# Mutations in a nanobody designed against ribosomal protein bL17

The target is the bacterial large ribosomal subunit protein bL17: MRHKKLKGKLGRNSSHRSSLLANLSISLITHKKIETTHTKAKEVRKYVEKLVTIAKNNNLQAQREVQKVIRNKKASKVLFEEISPKYLERNGGYTRIVKTGFRKGDAASLAIIEFVE

The starting binder is a nanobody (VHH): EVQLLESGGGEVQPGGSLRLSCAASGFTFGLYSMSWYRQAPGKQREWVSTIFYAGATLYAESVKGRFTISRDNAKNTLYLQMSSLRAEDTAVYYCAKLIPGNRKIRRPEAYDYWGQGTLVTVKP

A model of the two together, with the target as the first chain:
């Protein structure tokens, strides 16, 4: 089965897109809530929920794995100290997405993504 | 050989304070998450608090706001500052070393080494 997310993208854009996803993920982790397009919110959700799952291990290996993905010390500290401990006994479902409207110009669907309480 | 040695227990009046210490040896203390547990007579061991490798702290609801877990990695020592003590806090207090990567911190099976315990008695 083909991976829908990667289909139709230029190879060169994958490096730019990985950087964009990392920056959006840092912002979500730091602020607990961000607004972006609905498409990007769904992509960020996958990325961030993987990081939360890794961070729940609370060991040196988890720190190294997260550092490979996000190179922001403040965001990493928030992930390990504030976010992941809340979800130790939950498997996934750490975030929710709420559609909020449409952007003028291109009519892109907008959404808020945030950590569940 | 991993060793955990609790101290600082004793008798105290209601509303009083105690500071428990746990001296650790035989492993690189700063690389591990640590917990306090307690066991009242006739009851099962009960999770009290955890300090994670990365520094986050969690507390059982019954002690939140009254107890503070901390550590000094240079001294290989875990602490529990207890205040506003109540009769219900009377128990043997244990420190425990979390198995790396174990997420079930409220289960005694998540811990590979335990101290011998120190008795805290809160007078009626």
């Amino acid at each position: 089965m083909r991976h829908k997310k990667l289909k139709g993208k230029l190879g060169r854009n994958s490096s730019h897109r990985s950087s964009l996803l990392a920056n959006l993920s840092i912002s979500l982790i730091t602020h607990k809530k961000i607004e972006t397009t609905h498409t990007k919110a769904k992509e960020v959700r996958k990325y961030v929920e993987k990081l939360v799952t890794i961070a729940k291990n609370n060991n040196l290996q988890a720190q190294r794995e997260v550092q490979k993905v996000i190179r922001n010390k403040k965001a990493s500290k928030v992930l390990f100290e504030e976010i992941s401990p809340k979800y130790l006994e939950r498997n996934g479902g750490y975030t929710r997405i709420v559609k909020t409207g449409f952007r003028k110009g291109d009519a892109a669907s907008l959404a808020i993504i945030e950590f569940v309480e | 050989e991993v060793q955990l040695l609790e101290s600082g227990g004793g008798e105290v009046q209601p509303g009083g304070s105690l500071r428990l210490s746990c001296a650790a040896s035989g492993f690189t203390f700063g690389l591990y998450s640590m917990s306090w547990y307690r066991q009242a007579p006739g009851k099962q061991r009960e999770w009290v608090s955890t300090i994670f490798y990365a520094g986050a702290t969690l507390y059982a609801e019954s002690v939140k706001g009254r107890f503070t877990i901390s550590r000094d990695n240079a001294k290989n020592t875990l602490y529990l500052q207890m205040s506003s003590l109540r009769a219900e806090d009377t128990a043997v207090y244990y420190c425990a070393k979390l198995i790396p990567g174990n997420r079930k911190i409220r289960r005694p099976e998540a811990y590979d080494y335990w101290g011998q315990g120190t008795l805290v008695t809160v007078k009626p």

The site comprises target residues T53, K56, N57, L60, Q63, F80, E81 and P85 in helices, and N58, N59, L88, E89 and N91 in loops. The nanobody meets it mainly through CDR2 and CDR3. Numbering is sequential along each chain and follows no antibody scheme. Every structure and outcome here is a prediction, with no affinity measurement behind it. Each mutant is built on and compared with the template, meaning the best design so far.

1. Q: What follows from G to Q at position 101, in CDR3? A: Predicted affinity decreases sharply. The glycine only grazes target N57 and N59, and the mutant has no reliable bound model. The loop may need glycine's small size or backbone freedom.

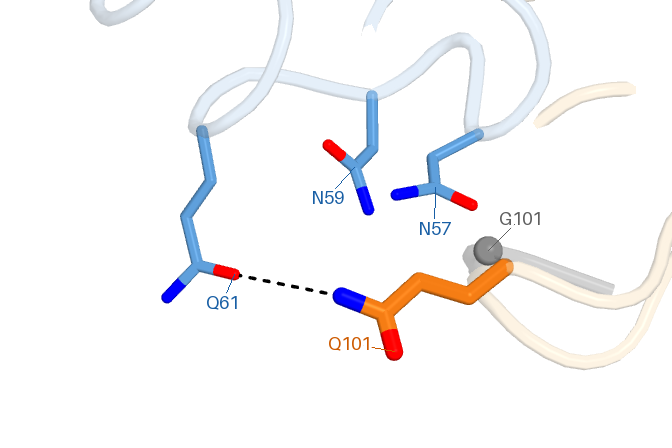
G to Q at position 101 near target N57, N59 and Q61, with the old side chain gray, the new one orange and target residues blue. Throughout, dashed lines are the polar contacts of just the one model drawn; the text goes by what most predictions agree on, which may be fewer bonds.

2. Q: How does R to G at position 103, in CDR3, fare? A: It badly underperforms in silico. The arginine hydrogen-bonds to target N57 and the backbone of target T53, and lies against target K56 despite their shared positive charge. Glycine has no side chain to do this work, which probably explains why no convincing complex emerges.

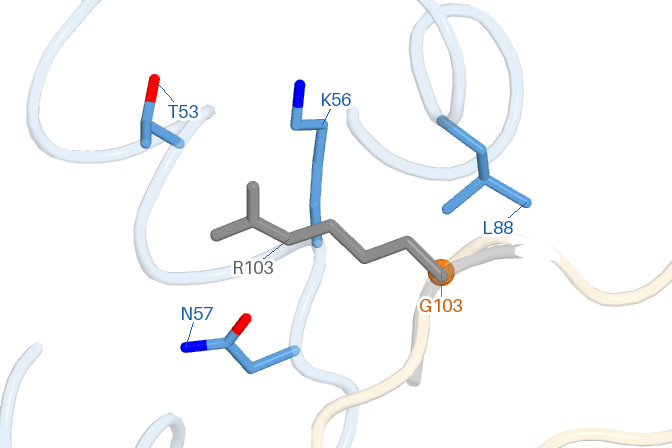
R to G at position 103, laid onto the template's pose, with target T53, K56, N57 and L88.

3. Q: What about R to K at position 103? A: Predicted binding is far weaker, and the binder cannot be placed with confidence. Lysine keeps the charge, so the contacts with target T53, K56 and N57 seem to depend on the reach and hydrogen-bonding geometry of arginine's flat guanidinium group.

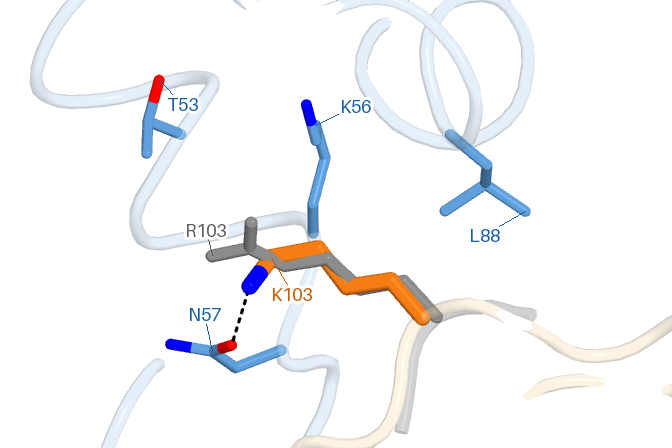
R to K at position 103, with target T53, K56, N57 and L88.

4. Q: What happens with Y to H at position 53, in CDR2, plus G to D at position 101? A: The modelled interface deteriorates severely, leaving no trustworthy pose. Binder Y53 normally rests against target N58, N59, L60 and Q63. Histidine offers a smaller, more polar ring, while aspartate adds bulk and charge near target N57 and N59. Either could be responsible.

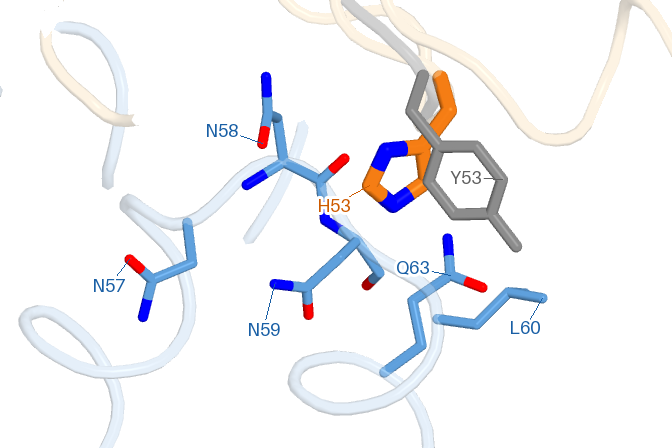
Y to H at position 53, with target N57, N58, N59, L60 and Q63.

5. Q: What comes of Y to M at position 53 with R to Y at position 103? A: Predicted affinity decreases steeply, and no dependable complex is modelled. Methionine removes the ring lying along target N58 to L60, and tyrosine is unlikely to reproduce arginine's hydrogen bonds to target T53 and N57. The effects cannot be separated. The starting design remains the template.

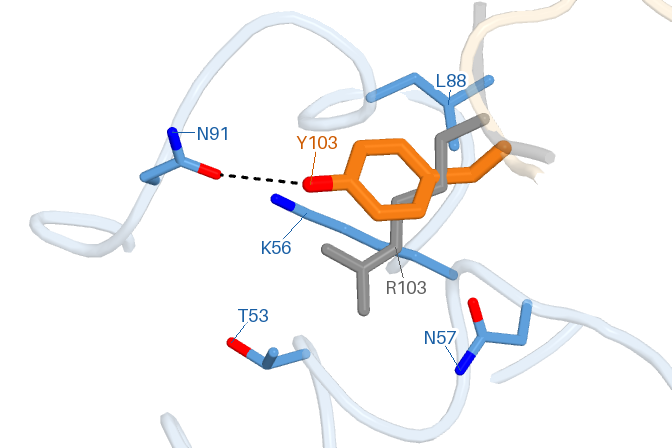
R to Y at position 103, with target T53, K56, N57, L88 and N91.

6. Q: What is the effect of T to K at position 57, in CDR2, with K to R at position 104, in CDR3? A: The mutant outperforms the template in silico, and both mutations carry forward. Binder position 57 has no persistent target contact before or after. K104 brushes target E89, whereas R104 holds no lasting contact, and binder F52 loses its packing with target L88. These contacts do not explain the gain, and neither mutation can be credited alone.

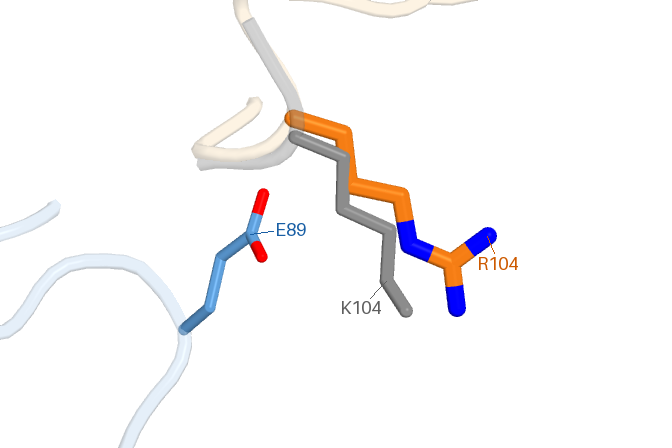
K to R at position 104, with target E89.

7. Q: How does F to L at position 52, in CDR2, compare? A: Predicted binding is much stronger, and this becomes the template. The phenylalanine contacts target N58, while leucine reaches both N58 and P85. Binder Y53 also gains a hydrogen bond to target Q63, and binder A56 settles against target P85. The smaller hydrophobic side chain plausibly lets CDR2 sit more snugly.

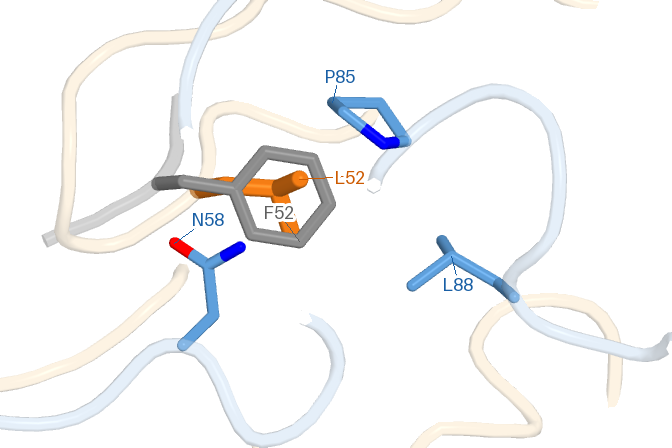
F to L at position 52, with target N58, P85 and L88.

8. Q: What does Y to L at position 53 do? A: The modelled interface deteriorates greatly. Leucine still meets target N58 and N59 but gives up L60 and Q63, and binder A54 loses its backbone hydrogen bond to target N58. New contacts, binder L31 against target L60 and a backbone hydrogen bond between binder G101 and target N57, do not compensate. Leucine appears too short to span this patch.

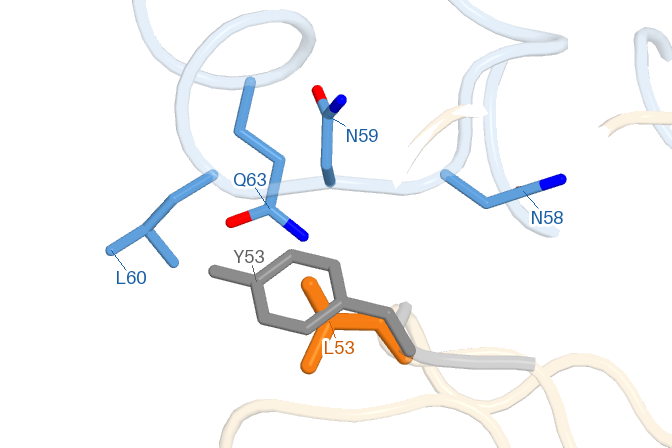
Y to L at position 53, with target N58, N59, L60 and Q63.

9. Q: What results from A to R at position 54 with L to I at position 58, both in CDR2? A: Predicted affinity is essentially unchanged, and the template stays. R54 keeps alanine's backbone hydrogen bond to target N58 and its contact with target F80, and adds packing against target N58 and Q63. Binder L58 sits on target P85, whereas I58 only skims target P85 and L88. A gain may offset a loss, or both mutations may be neutral.

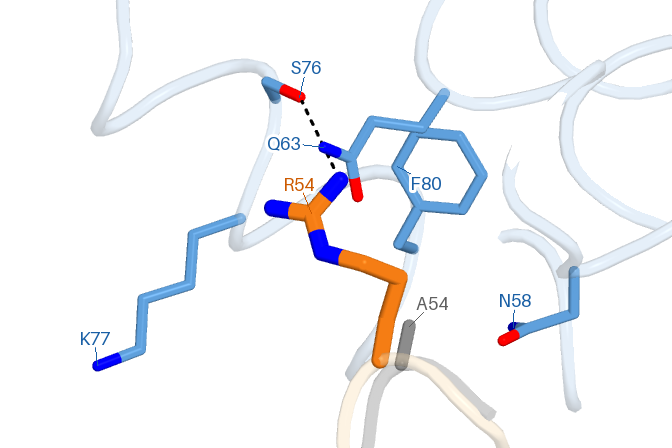
A to R at position 54, with target N58, Q63, S76, K77 and F80.

10. Q: How does Y to N at position 53 fare? A: It underperforms in silico by a wide margin, with no credible bound arrangement. Asparagine can form hydrogen bonds, but probably lacks the surface and length with which tyrosine covers target N58, N59, L60 and Q63.

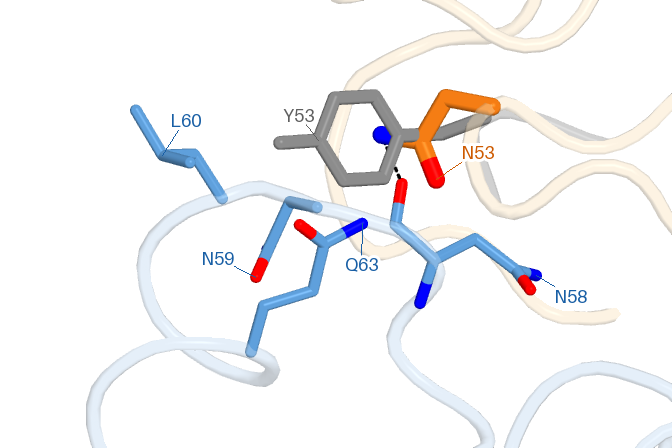
Y to N at position 53, with target N58, N59, L60 and Q63.

11. Q: What about Y to F at position 53? A: Predicted binding holds about level, so the template keeps tyrosine. Phenylalanine covers the same target residues, losing the hydrogen bond to target Q63 but showing a backbone hydrogen bond to target N58. The six-membered aromatic ring therefore seems to matter more than the hydroxyl.

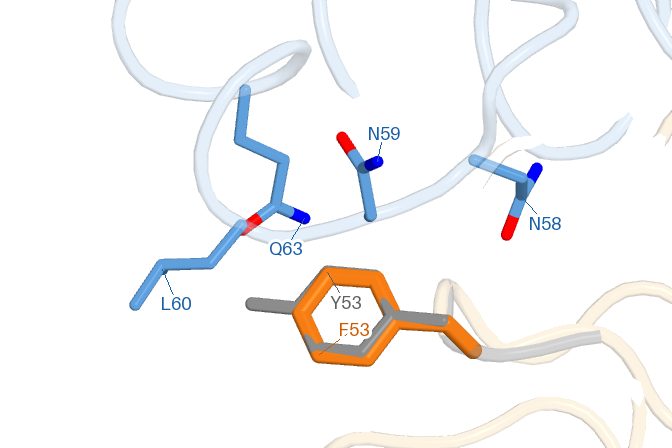
Y to F at position 53, with target N58, N59, L60 and Q63.

12. Q: What follows from R to N at position 103? A: Predicted affinity decreases. Asparagine still lies against target K56, but the hydrogen bonds to target T53 and N57 disappear, presumably out of its reach. The drop is milder than with glycine or lysine, although those were tested on an earlier template.

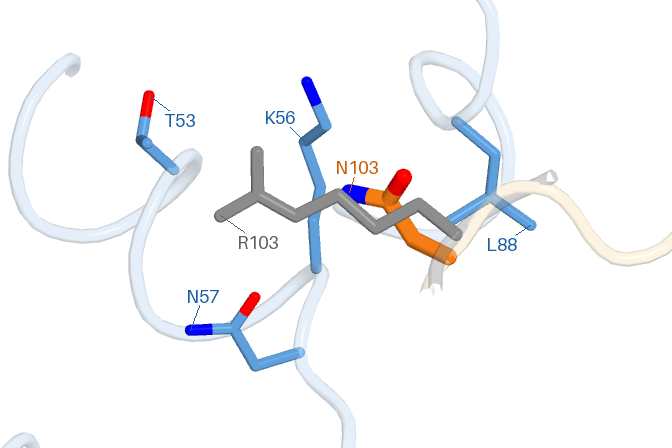
R to N at position 103, with target T53, K56, N57 and L88.

13. Q: What happens with L to F at position 52 plus L to V at position 58? A: Predicted binding is much weaker. F52 keeps target N58 but trades target P85 for L88, the shorter V58 scarcely reaches P85, and binder Y53 loses its hydrogen bond to target Q63. Undoing the mutation of mutant 7 probably accounts for much of this, though valine's share is unknown.

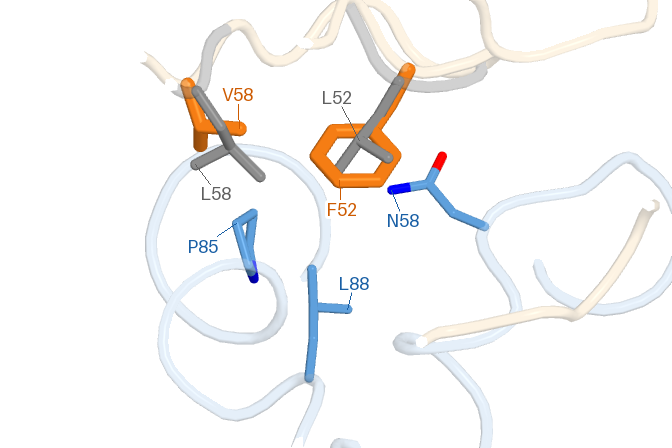
L to F at position 52 and L to V at position 58, with target N58, P85 and L88.

14. Q: What comes of Y to S at position 53 with A to Y at position 54? A: The modelled interface deteriorates drastically, and the binder's placement becomes uncertain. Serine removes the ring that covers target L60 and Q63, while tyrosine may crowd the spot where alanine meets target F80. Whichever is to blame, a ring one position along does not appear to replace binder Y53.

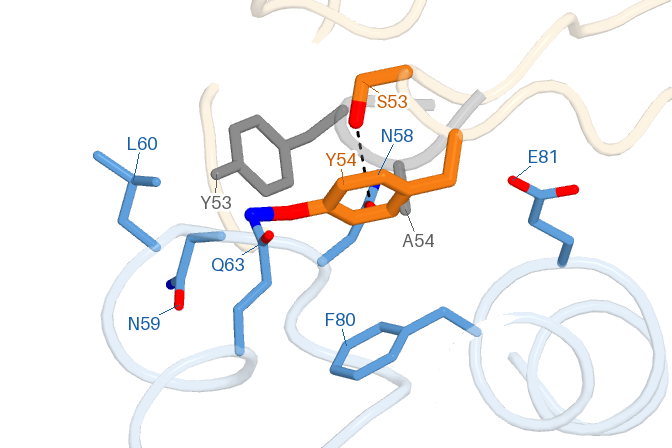
Y to S at position 53 and A to Y at position 54, with target N58, N59, L60, Q63, F80 and E81.

15. Q: What does P to D at position 100, in CDR3, do? A: The modelled interface improves, and the mutation is kept. Proline makes only glancing contact with target N59, whereas aspartate rests against it and forms a hydrogen bond. A carboxylate is a good acceptor for amide hydrogens, which likely explains the gain.

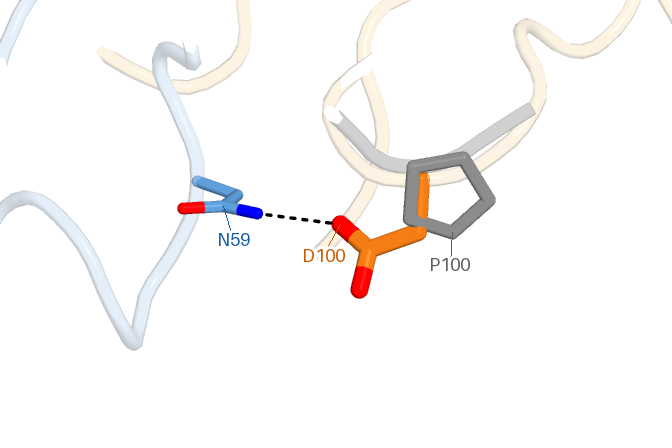
P to D at position 100, with target N59.

The best design overall is mutant 15, which far outperforms the start in silico: EVQLLESGGGEVQPGGSLRLSCAASGFTFGLYSMSWYRQAPGKQREWVSTILYAGAKLYAESVKGRFTISRDNAKNTLYLQMSSLRAEDTAVYYCAKLIDGNRRIRRPEAYDYWGQGTLVTVKP

It carries F to L at position 52, T to K at position 57, P to D at position 100 and K to R at position 104, and its interface is modelled with confidence.

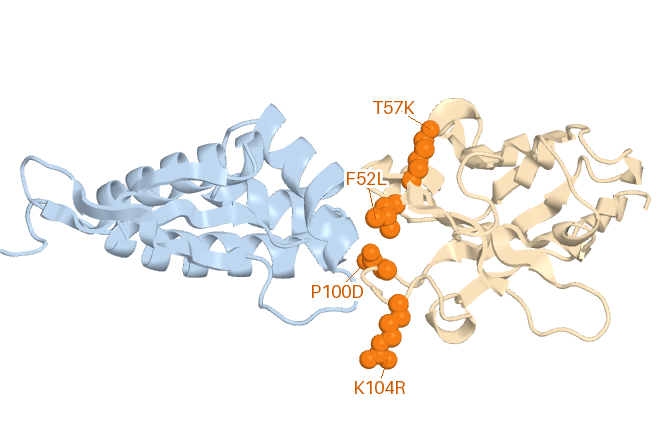
The whole final complex, with the target pale blue, the binder pale orange and the side chains that differ from the start as orange spheres.

Against this target, the predictions favor a CDR2 with tyrosine or phenylalanine at position 53, spanning target N58, N59, L60 and Q63, and with leucine at position 52, against target N58 and P85. Binder A54, A56 and L58 extend the packing over target F80, E81 and P85, while binder L31 and I105 meet target L60 and L88, respectively. In CDR3 they favor arginine at position 103, hydrogen-bonding to target T53 and N57, aspartate at position 100 to engage target N59, and glycine at position 101. They argue against phenylalanine at position 52, a non-aromatic residue at 53, added bulk at 101, and replacing R103, even with lysine.